Nanobody substitutions against the subtilisin-like protease SBT3.6

The target, subtilisin-like protease SBT3.6 from Lamiales, is represented by this sequence: MGYSETDINQLTGRPKSCKKSSNSVLDLNLPSITVPNLKGSVTITRTVTNVGDPNSKYEAVVVPPLGTVVKVNPKYLQFSPEVREMSFRVKITTLHKITTEYYFGSLSWSDGKHEVKIPISVRTEFPQVYGNN

The starting nanobody, numbered sequentially like the target, is: QVQLQESGGGLVQAGDSLRLSCTTSGSTFSRLIMGWFRQAPGEEREFGASIFNGGATEYADSVKGRFTISRDNAKNTVYLQMNSLKAEDTAVYYCAANLPDTLTPDGFADYWGQGTQVTVSS

Computed backbone of the complex, before any changes:
Amino acid sequence: MGYSETDINQLTGRPKSCKKSSNSVLDLNLPSITVPNLKGSVTITRTVTNVGDPNSKYEAVVVPPLGTVVKVNPKYLQFSPEVREMSFRVKITTLHKITTEYYFGSLSWSDGKHEVKIPISVRTEFPQVYGNN
Amino acid sequence: QVQLQESGGGLVQAGDSLRLSCTTSGSTFSRLIMGWFRQAPGEEREFGASIFNGGATEYADSVKGRFTISRDNAKNTVYLQMNSLKAEDTAVYYCAANLPDTLTPDGFADYWGQGTQVTVSS
Repeated sequence: MGYSETDINQLTGRPKSCKKSSNSVLDLNLPSITVPNLKGSVTITRTVTNVGDPNSKYEAVVVPPLGTVVKVNPKYLQFSPEVREMSFRVKITTLHKITTEYYFGSLSWSDGKHEVKIPISVRTEFPQVYGNN
Repeated sequence: QVQLQESGGGLVQAGDSLRLSCTTSGSTFSRLIMGWFRQAPGEEREFGASIFNGGATEYADSVKGRFTISRDNAKNTVYLQMNSLKAEDTAVYYCAANLPDTLTPDGFADYWGQGTQVTVSS
């Protein structure tokens, strides 16, 4: 079994947790989304590579972290033999008005048979009043 | 690192068509999410259209059905075909790009062109 771990644990300080199965139908360039200092909103761009059926279509299924709104565009990824790598945009907006702990959710890509889950971890940061910039 | 250059702006009559082009340099175009924004005098810059590297598109309601965004990865170019132009389409049009695997505050683009003026006379 093999997949690259070079991309997964350096971006946001996420703890190492689980290896993915070599049977995954989508190869994630960055396997998770962690936002430690969410102030208002952020847009995250990610790239996935289809390593399953060359002709496949995946729909985004979102479980937003508590107190956030998560929008994914496009809602569908349509792969073909010619288009095996796709980017998508995830916009996360906090509704919290205080600094929070981490809250957890997910973004999954599903073709009805397979599900590839991207964990989402978000901590809202609200600036302190006494002059912190 | 990514440089964007718009062209194709000008003065046209209401009802006319116009095609804008935006050429990129300095990075791998095929991995970028490309878009067009516009700014009318005295207004905030607003989203017009975007196209993902897989070909999916997104349009603002104000231009849907009249504008078509497309890309040619071999030429590192994104296009905005603007049909049935109206006076309210008068604005500076900006090409924009988002990098892959990034975080962009408040949903703004990572790179912007200098803009091209489109003026629609009534």

All structures and binding outcomes here are computational predictions, not measurements, and would have to be confirmed by experiment.

The first step is Gly54→Val in the nanobody's CDR2, where glycine only grazes target Val83 and Met86. The calculation strongly disfavors it and finds no reliable binding arrangement. The loop may need glycine's conformational freedom, or may lack room for a branched side chain.

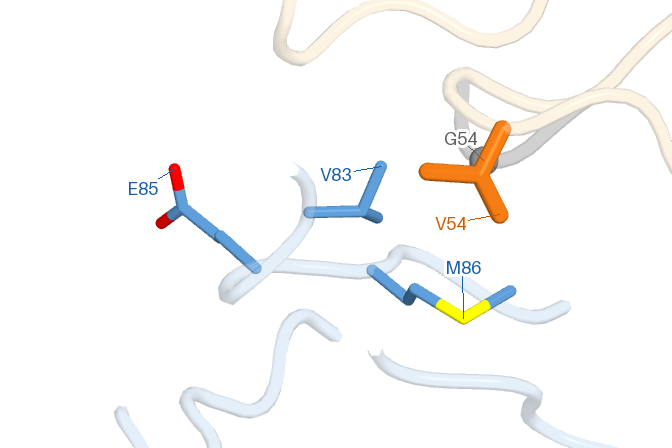
Gly54→Val near Val83, Glu85 and Met86, with the old residue gray, the new one orange and target residues blue. Dashes in these pictures mark polar contacts in a single prediction; the text counts only contacts that most of the models share.

Next comes Ile33→Val in CDR1. The isoleucine rests against Thr45, Ser87 and Arg89, on the target's strands. The substitution is predicted to impair binding, and the complex becomes uncertain. Valine is just one carbon smaller, which suggests that this spot needs to be filled closely.

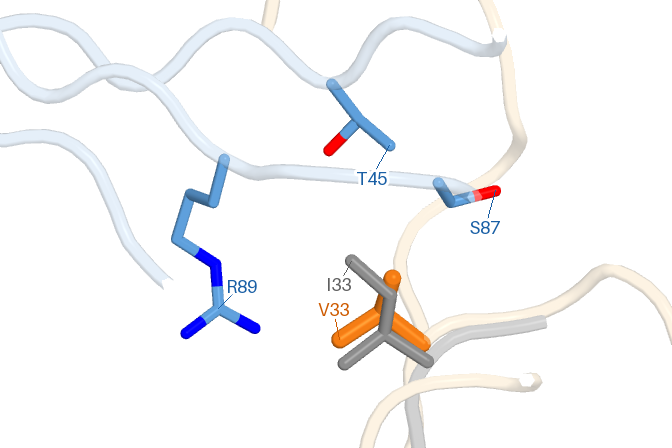
Ile33→Val beside target Thr45, Ser87 and Arg89.

Phe52→Tyr in CDR2 is then combined with Asp106→Thr in CDR3. The phenylalanine lies against target Asn73, Pro74, Phe88 and Arg89, while the aspartate pairs backbone to backbone with target Ser41. Predicted binding is essentially unchanged, so the starting design stays. Tyr52 keeps the ring contacts and adds a hydrogen bond to the Asn73 backbone. Thr106 trades the Ser41 pairing for a hydrogen bond to target Thr43 and contact with target Lys91. The effects may be small or may cancel.

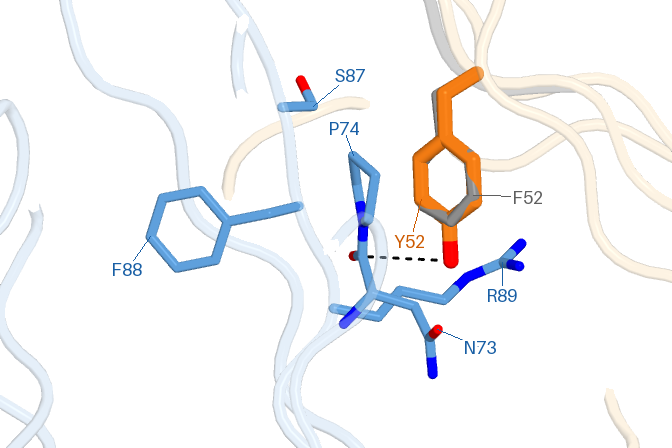
Phe52→Tyr among target Asn73, Pro74, Phe88 and Arg89.

Phe52→Leu puts an aliphatic side chain into that same patch around target Pro74 and Phe88. This is predicted to impair binding severely, and no dependable complex emerges. Leucine is hydrophobic too, but probably cannot replace the broad, flat face that an aromatic ring offers to proline and arginine.

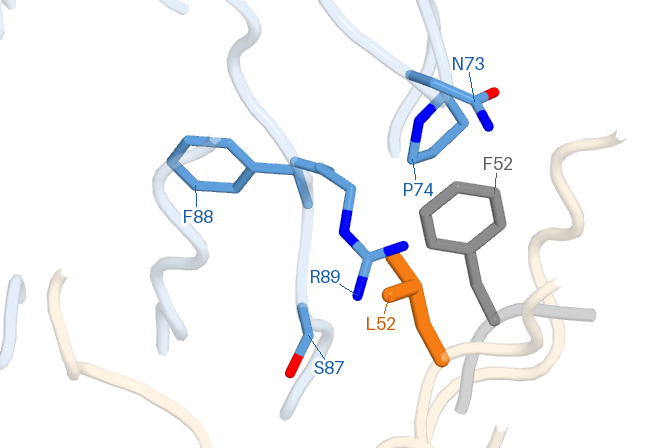
Phe52→Leu among target Asn73, Pro74, Phe88 and Arg89.

Ile33→Pro returns to the CDR1 residue that touches target Thr45, Ser87 and Arg89. It is disfavored by the calculation, with the nanobody's placement left in doubt. Proline has less reach and removes a backbone hydrogen-bond donor, either of which could matter.

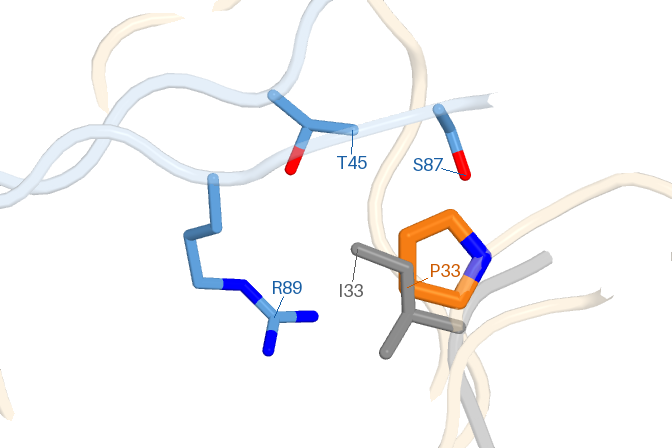
Ile33→Pro beside target Thr45, Ser87 and Arg89.

The next step joins Phe52→Tyr, at the target's Pro74 patch, with Leu103→Val in CDR3, where leucine touches target Val42 and Ile44. The calculation favors the pair, and it becomes the best design so far. Tyr52 again bonds to the Asn73 backbone, Val103 touches only Ile44, and nanobody Asp106 gains contact with target Lys91. The added hydroxyl and an easier fit for CDR3 are both plausible causes, but neither substitution is tested alone.

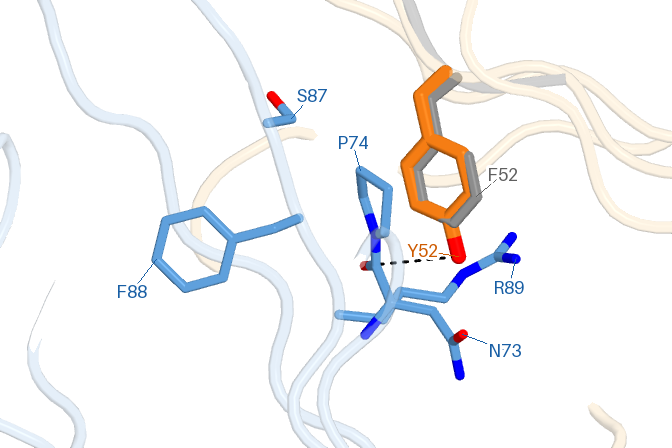
Phe52→Tyr among target Asn73, Pro74, Phe88 and Arg89.

Val103→Trp greatly enlarges the side chain that now meets target Ile44. Binding is predicted to be impaired, so valine stays. Tryptophan reaches Val42 as well, and nanobody Asp106 gains a hydrogen bond to target Ser41. However, Asp106 leaves target Lys91 and nanobody Asn53 leaves target Met86, suggesting that the bulk shifts the fit elsewhere.

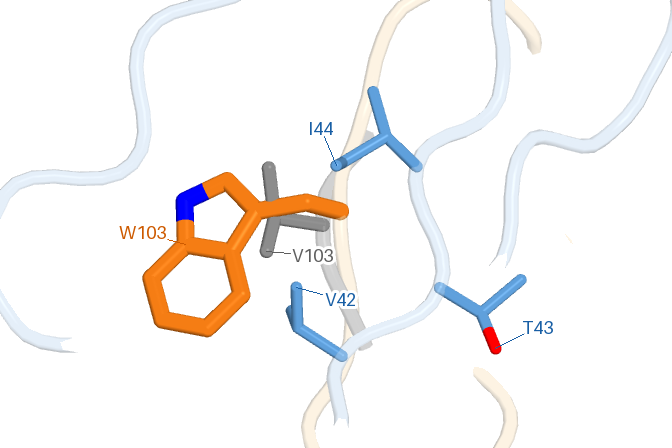
Val103→Trp beside target Val42, Thr43 and Ile44.

Tyr52→Leu is next paired with Asp106→Arg. The tyrosine covers the target's Pro74 patch and bonds to Asn73, while the aspartate touches target Ser41 and forms a salt bridge with target Lys91. The pair is heavily disfavored by the calculation, which cannot place the nanobody with confidence. Leucine at 52 is already costly alone, so any repulsion between arginine and Lys91 cannot be judged separately.

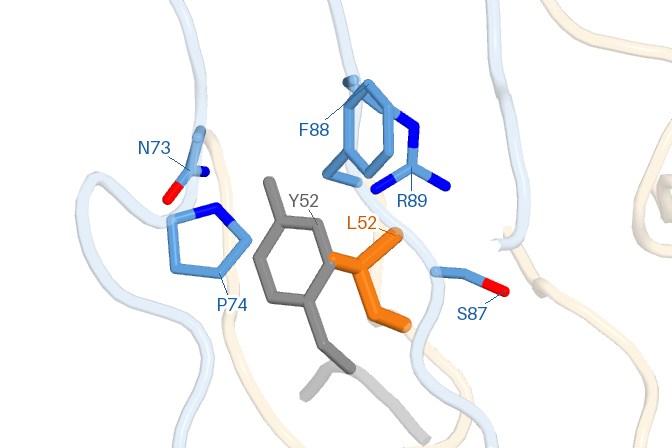
Tyr52→Leu among target Asn73, Pro74, Phe88 and Arg89.

Pro100→His and Asp101→Leu alter neighbors in CDR3. The proline only brushes target Thr45, Thr47 and Ser87. The aspartate hydrogen-bonds to target Asn29 and the backbones of Thr45 and Thr47, and touches Leu30. Together the substitutions are predicted to impair binding greatly, leaving no trustworthy complex. Leucine has no side-chain hydrogen bonds to offer, and losing proline may loosen the loop; either could be responsible.

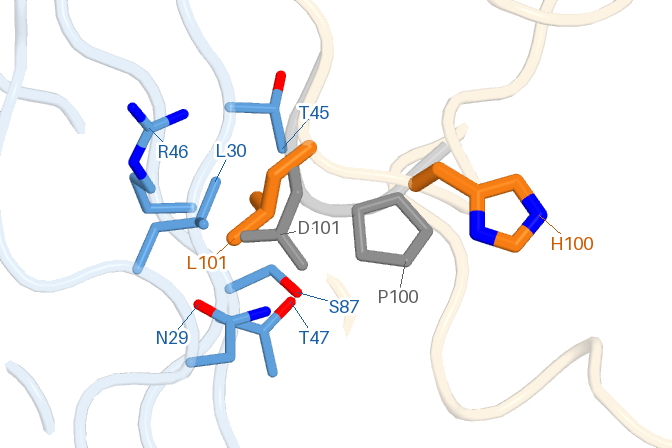
Pro100→His and Asp101→Leu near target Asn29, Leu30, Thr45 and Thr47.

Arg31→Tyr replaces the CDR1 residue that forms a salt bridge with target Glu85. The calculation disfavors this by a wide margin. Tyrosine hardly reaches Glu85 or Ser87, nanobody Asn53 loses target Met86, and nanobody Asp106 loses its packing against target Ser41 and Lys91. A positive partner for Glu85 appears to help seat the whole nanobody.

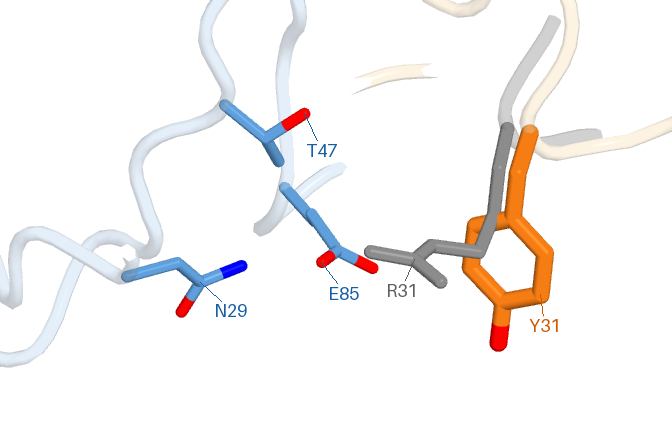
Arg31→Tyr near target Asn29, Thr47 and Glu85.

Asn53→Lys changes a CDR2 residue that touches target Met86 and hydrogen-bonds to the backbone of target Ser87. It is predicted to improve binding and is carried forward. Lysine forms a salt bridge with Glu85, and its backbone bonds to Ser87. Nanobody Asn98 and Leu99 gain contacts with target Thr45, although Arg31 gives up its salt bridge and Tyr52 its hydrogen bond. Lysine seems to take over Glu85 while letting CDR3 settle more closely.

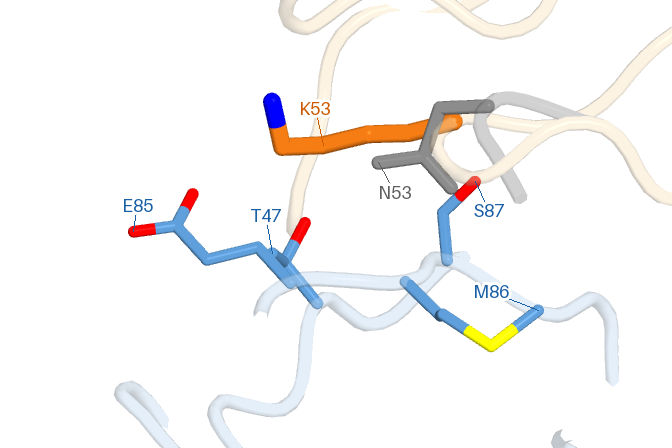
Asn53→Lys beside target Glu85, Met86 and Ser87.

Ile33→Arg and Tyr52→Lys together replace two side chains that lie against target Arg89, the first also touching Thr45 and Ser87, the second Asn73, Pro74 and Phe88. A large impairment of binding is predicted, and the arrangement becomes unreliable. The pair probably sacrifices close packing while crowding positive charge around Arg89.

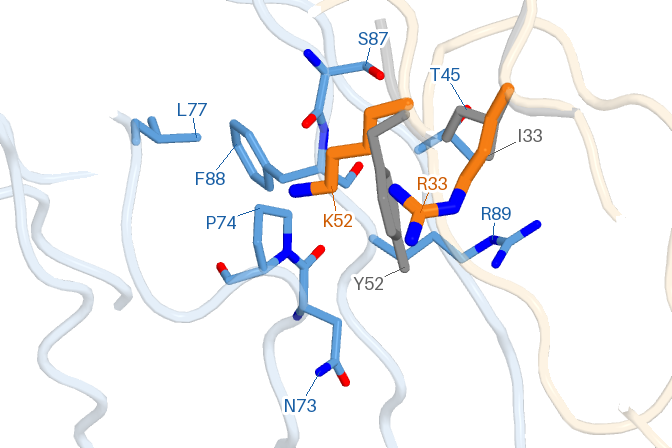
Ile33→Arg and Tyr52→Lys, overlaid on the earlier complex, near target Thr45, Pro74, Phe88 and Arg89.

Asp101→Tyr changes only the CDR3 residue that bonds to target Asn29, Thr45 and Thr47. It is strongly disfavored by the calculation. Tyrosine keeps most of those bonds and spreads against target Arg46 and Thr47, while nanobody Tyr52 regains its bond to target Asn73. Yet nanobody residues 99, 101 and 102 each lose a backbone hydrogen bond to Thr45. The ring may disturb the loop's fit along this strand more than its extra surface can repay.

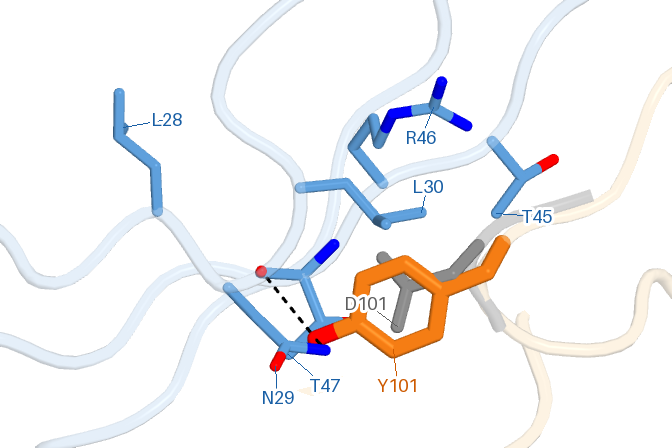
Asp101→Tyr near target Asn29, Leu30, Thr45, Arg46 and Thr47.

Ser50→Met and Glu58→Tyr both lie in CDR2. The serine hydrogen-bonds to target Arg89, and the glutamate forms a salt bridge with it while touching target Asn73. The combination is predicted to impair binding sharply, and yields no credible complex. Arg89 would lose two polar partners to bulkier, uncharged groups, a likely cost that cannot be divided between them.

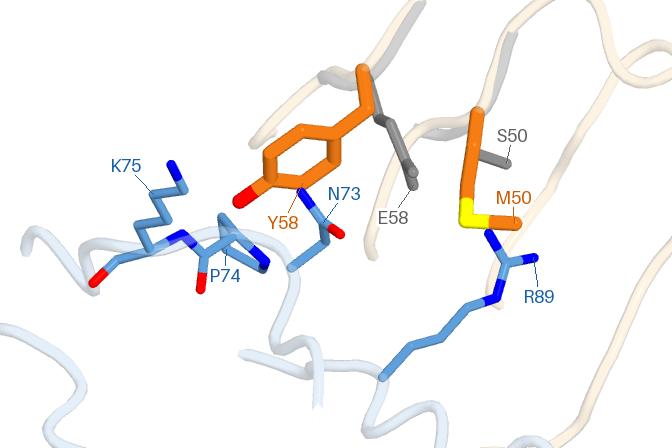
Ser50→Met and Glu58→Tyr, overlaid on the earlier complex, near target Asn73, Pro74 and Arg89.

Ile33→Thr, facing target Thr45, Ser87 and Arg89, is tried with Tyr52→Phe at the target's Pro74 patch. The calculation weighs heavily against them. Phenylalanine preserves the ring contacts, but threonine offers just a hydrogen bond to Ser87, and nanobody Asn98, Leu99 and Asp101 each lose a contact with Thr45. Lost packing at 33 would fit the valine and proline results, though the missing tyrosine hydroxyl may contribute.

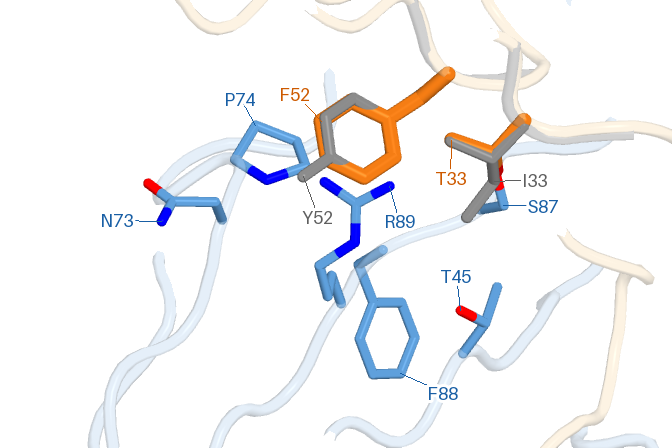
Ile33→Thr and Tyr52→Phe near target Thr45, Pro74, Ser87 and Arg89.

Thr102→Ile alters a CDR3 residue whose backbone hydrogen-bonds to target Thr45. Binding is predicted to be greatly impaired, with no well-defined complex. Both side chains branch near the backbone, so isoleucine's lack of a polar group is a likelier cause than branching alone.

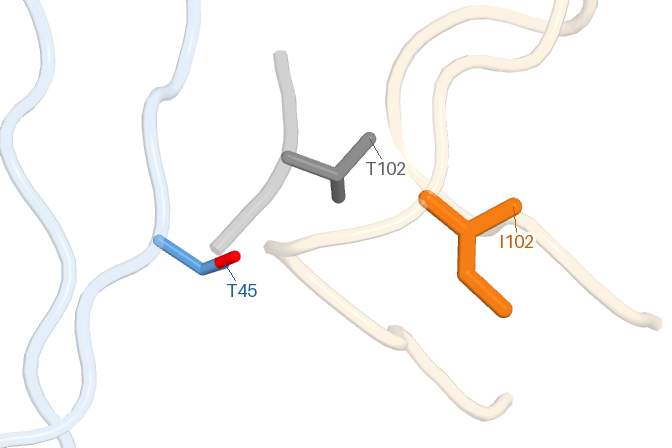
Thr102→Ile, overlaid on the earlier complex, beside target Thr45.

Thr102→Asn places an amide at the same position opposite target Thr45. This substitution is favored by the calculation and is kept. The backbone bonds to Thr45 persist, and nanobody Tyr52 recovers its bond to the target's Asn73 backbone. The local contacts do not explain the gain; asparagine may simply suit the loop's shape.

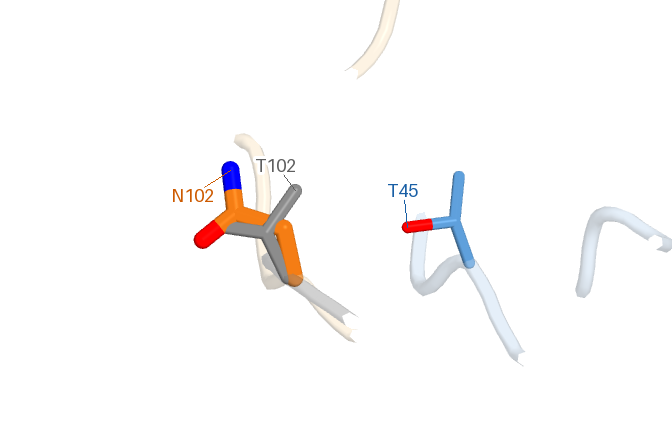
Thr102→Asn beside target Thr45.

Tyr52→His is combined with Glu58→Asp. Both original residues hydrogen-bond to target Asn73 and meet target Arg89, tyrosine through packing and glutamate through a salt bridge. The pair is predicted to impair binding markedly, and the nanobody's position becomes doubtful. Although ring and acid are retained, each is smaller, and one or both may fall short of these partners.

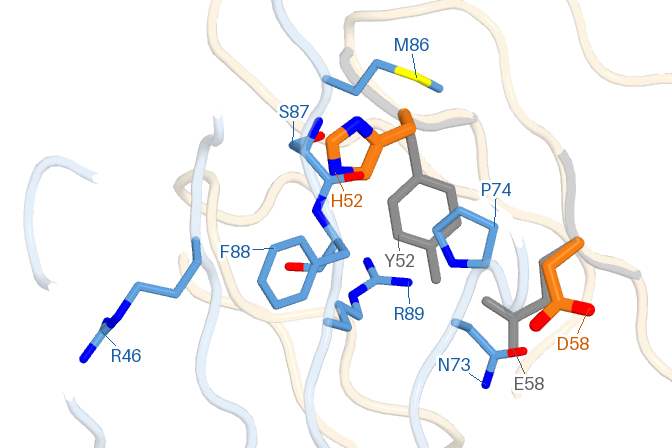
Tyr52→His and Glu58→Asp, overlaid on the earlier complex, near target Asn73, Pro74 and Arg89.

The best design overall carries Phe52→Tyr, Asn53→Lys, Thr102→Asn and Leu103→Val. It is predicted to bind far better than the starting nanobody, with a confidently modelled interface.

Its sequence is: QVQLQESGGGLVQAGDSLRLSCTTSGSTFSRLIMGWFRQAPGEEREFGASIYKGGATEYADSVKGRFTISRDNAKNTVYLQMNSLKAEDTAVYYCAANLPDNVTPDGFADYWGQGTQVTVSS

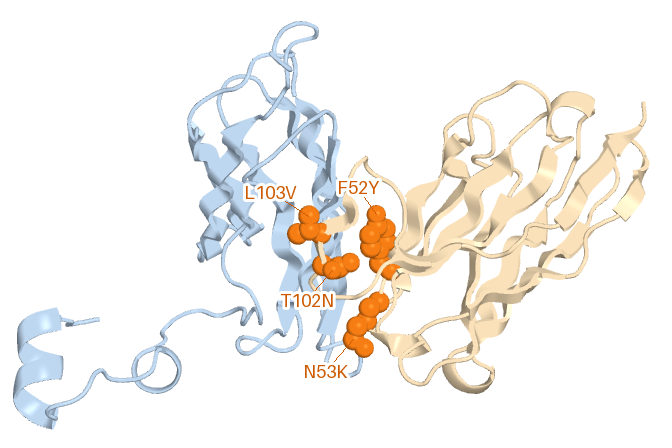
The final complex, with the target pale blue, the nanobody pale orange and the substituted side chains as orange spheres.

The predictions favor a binder that lays its CDR3 backbone along the target strand from Ser41 to Thr47. That loop does best with the compact, polar Asp101 reaching target Asn29, a polar asparagine at 102, and a modest hydrophobic residue such as Val103 against target Ile44. On the neighboring surface, the calculations favor a full isoleucine at nanobody position 33 and a six-membered aromatic ring at 52, whose hydroxyl in tyrosine can reach the target's Asn73 backbone. Target Glu85 calls for a positive partner, best supplied here by Lys53, while target Arg89 is met by the binder's acidic Glu58 and polar Ser50 and Asn98.

The predictions argue against shrinking binder position 33, removing the ring at 52, replacing Gly54 with valine, or putting large aromatics at 101 and 103 or isoleucine at 102. With less certainty, because the substitutions come in pairs, they also discourage placing positive charge beside target Arg89 or removing its polar partners.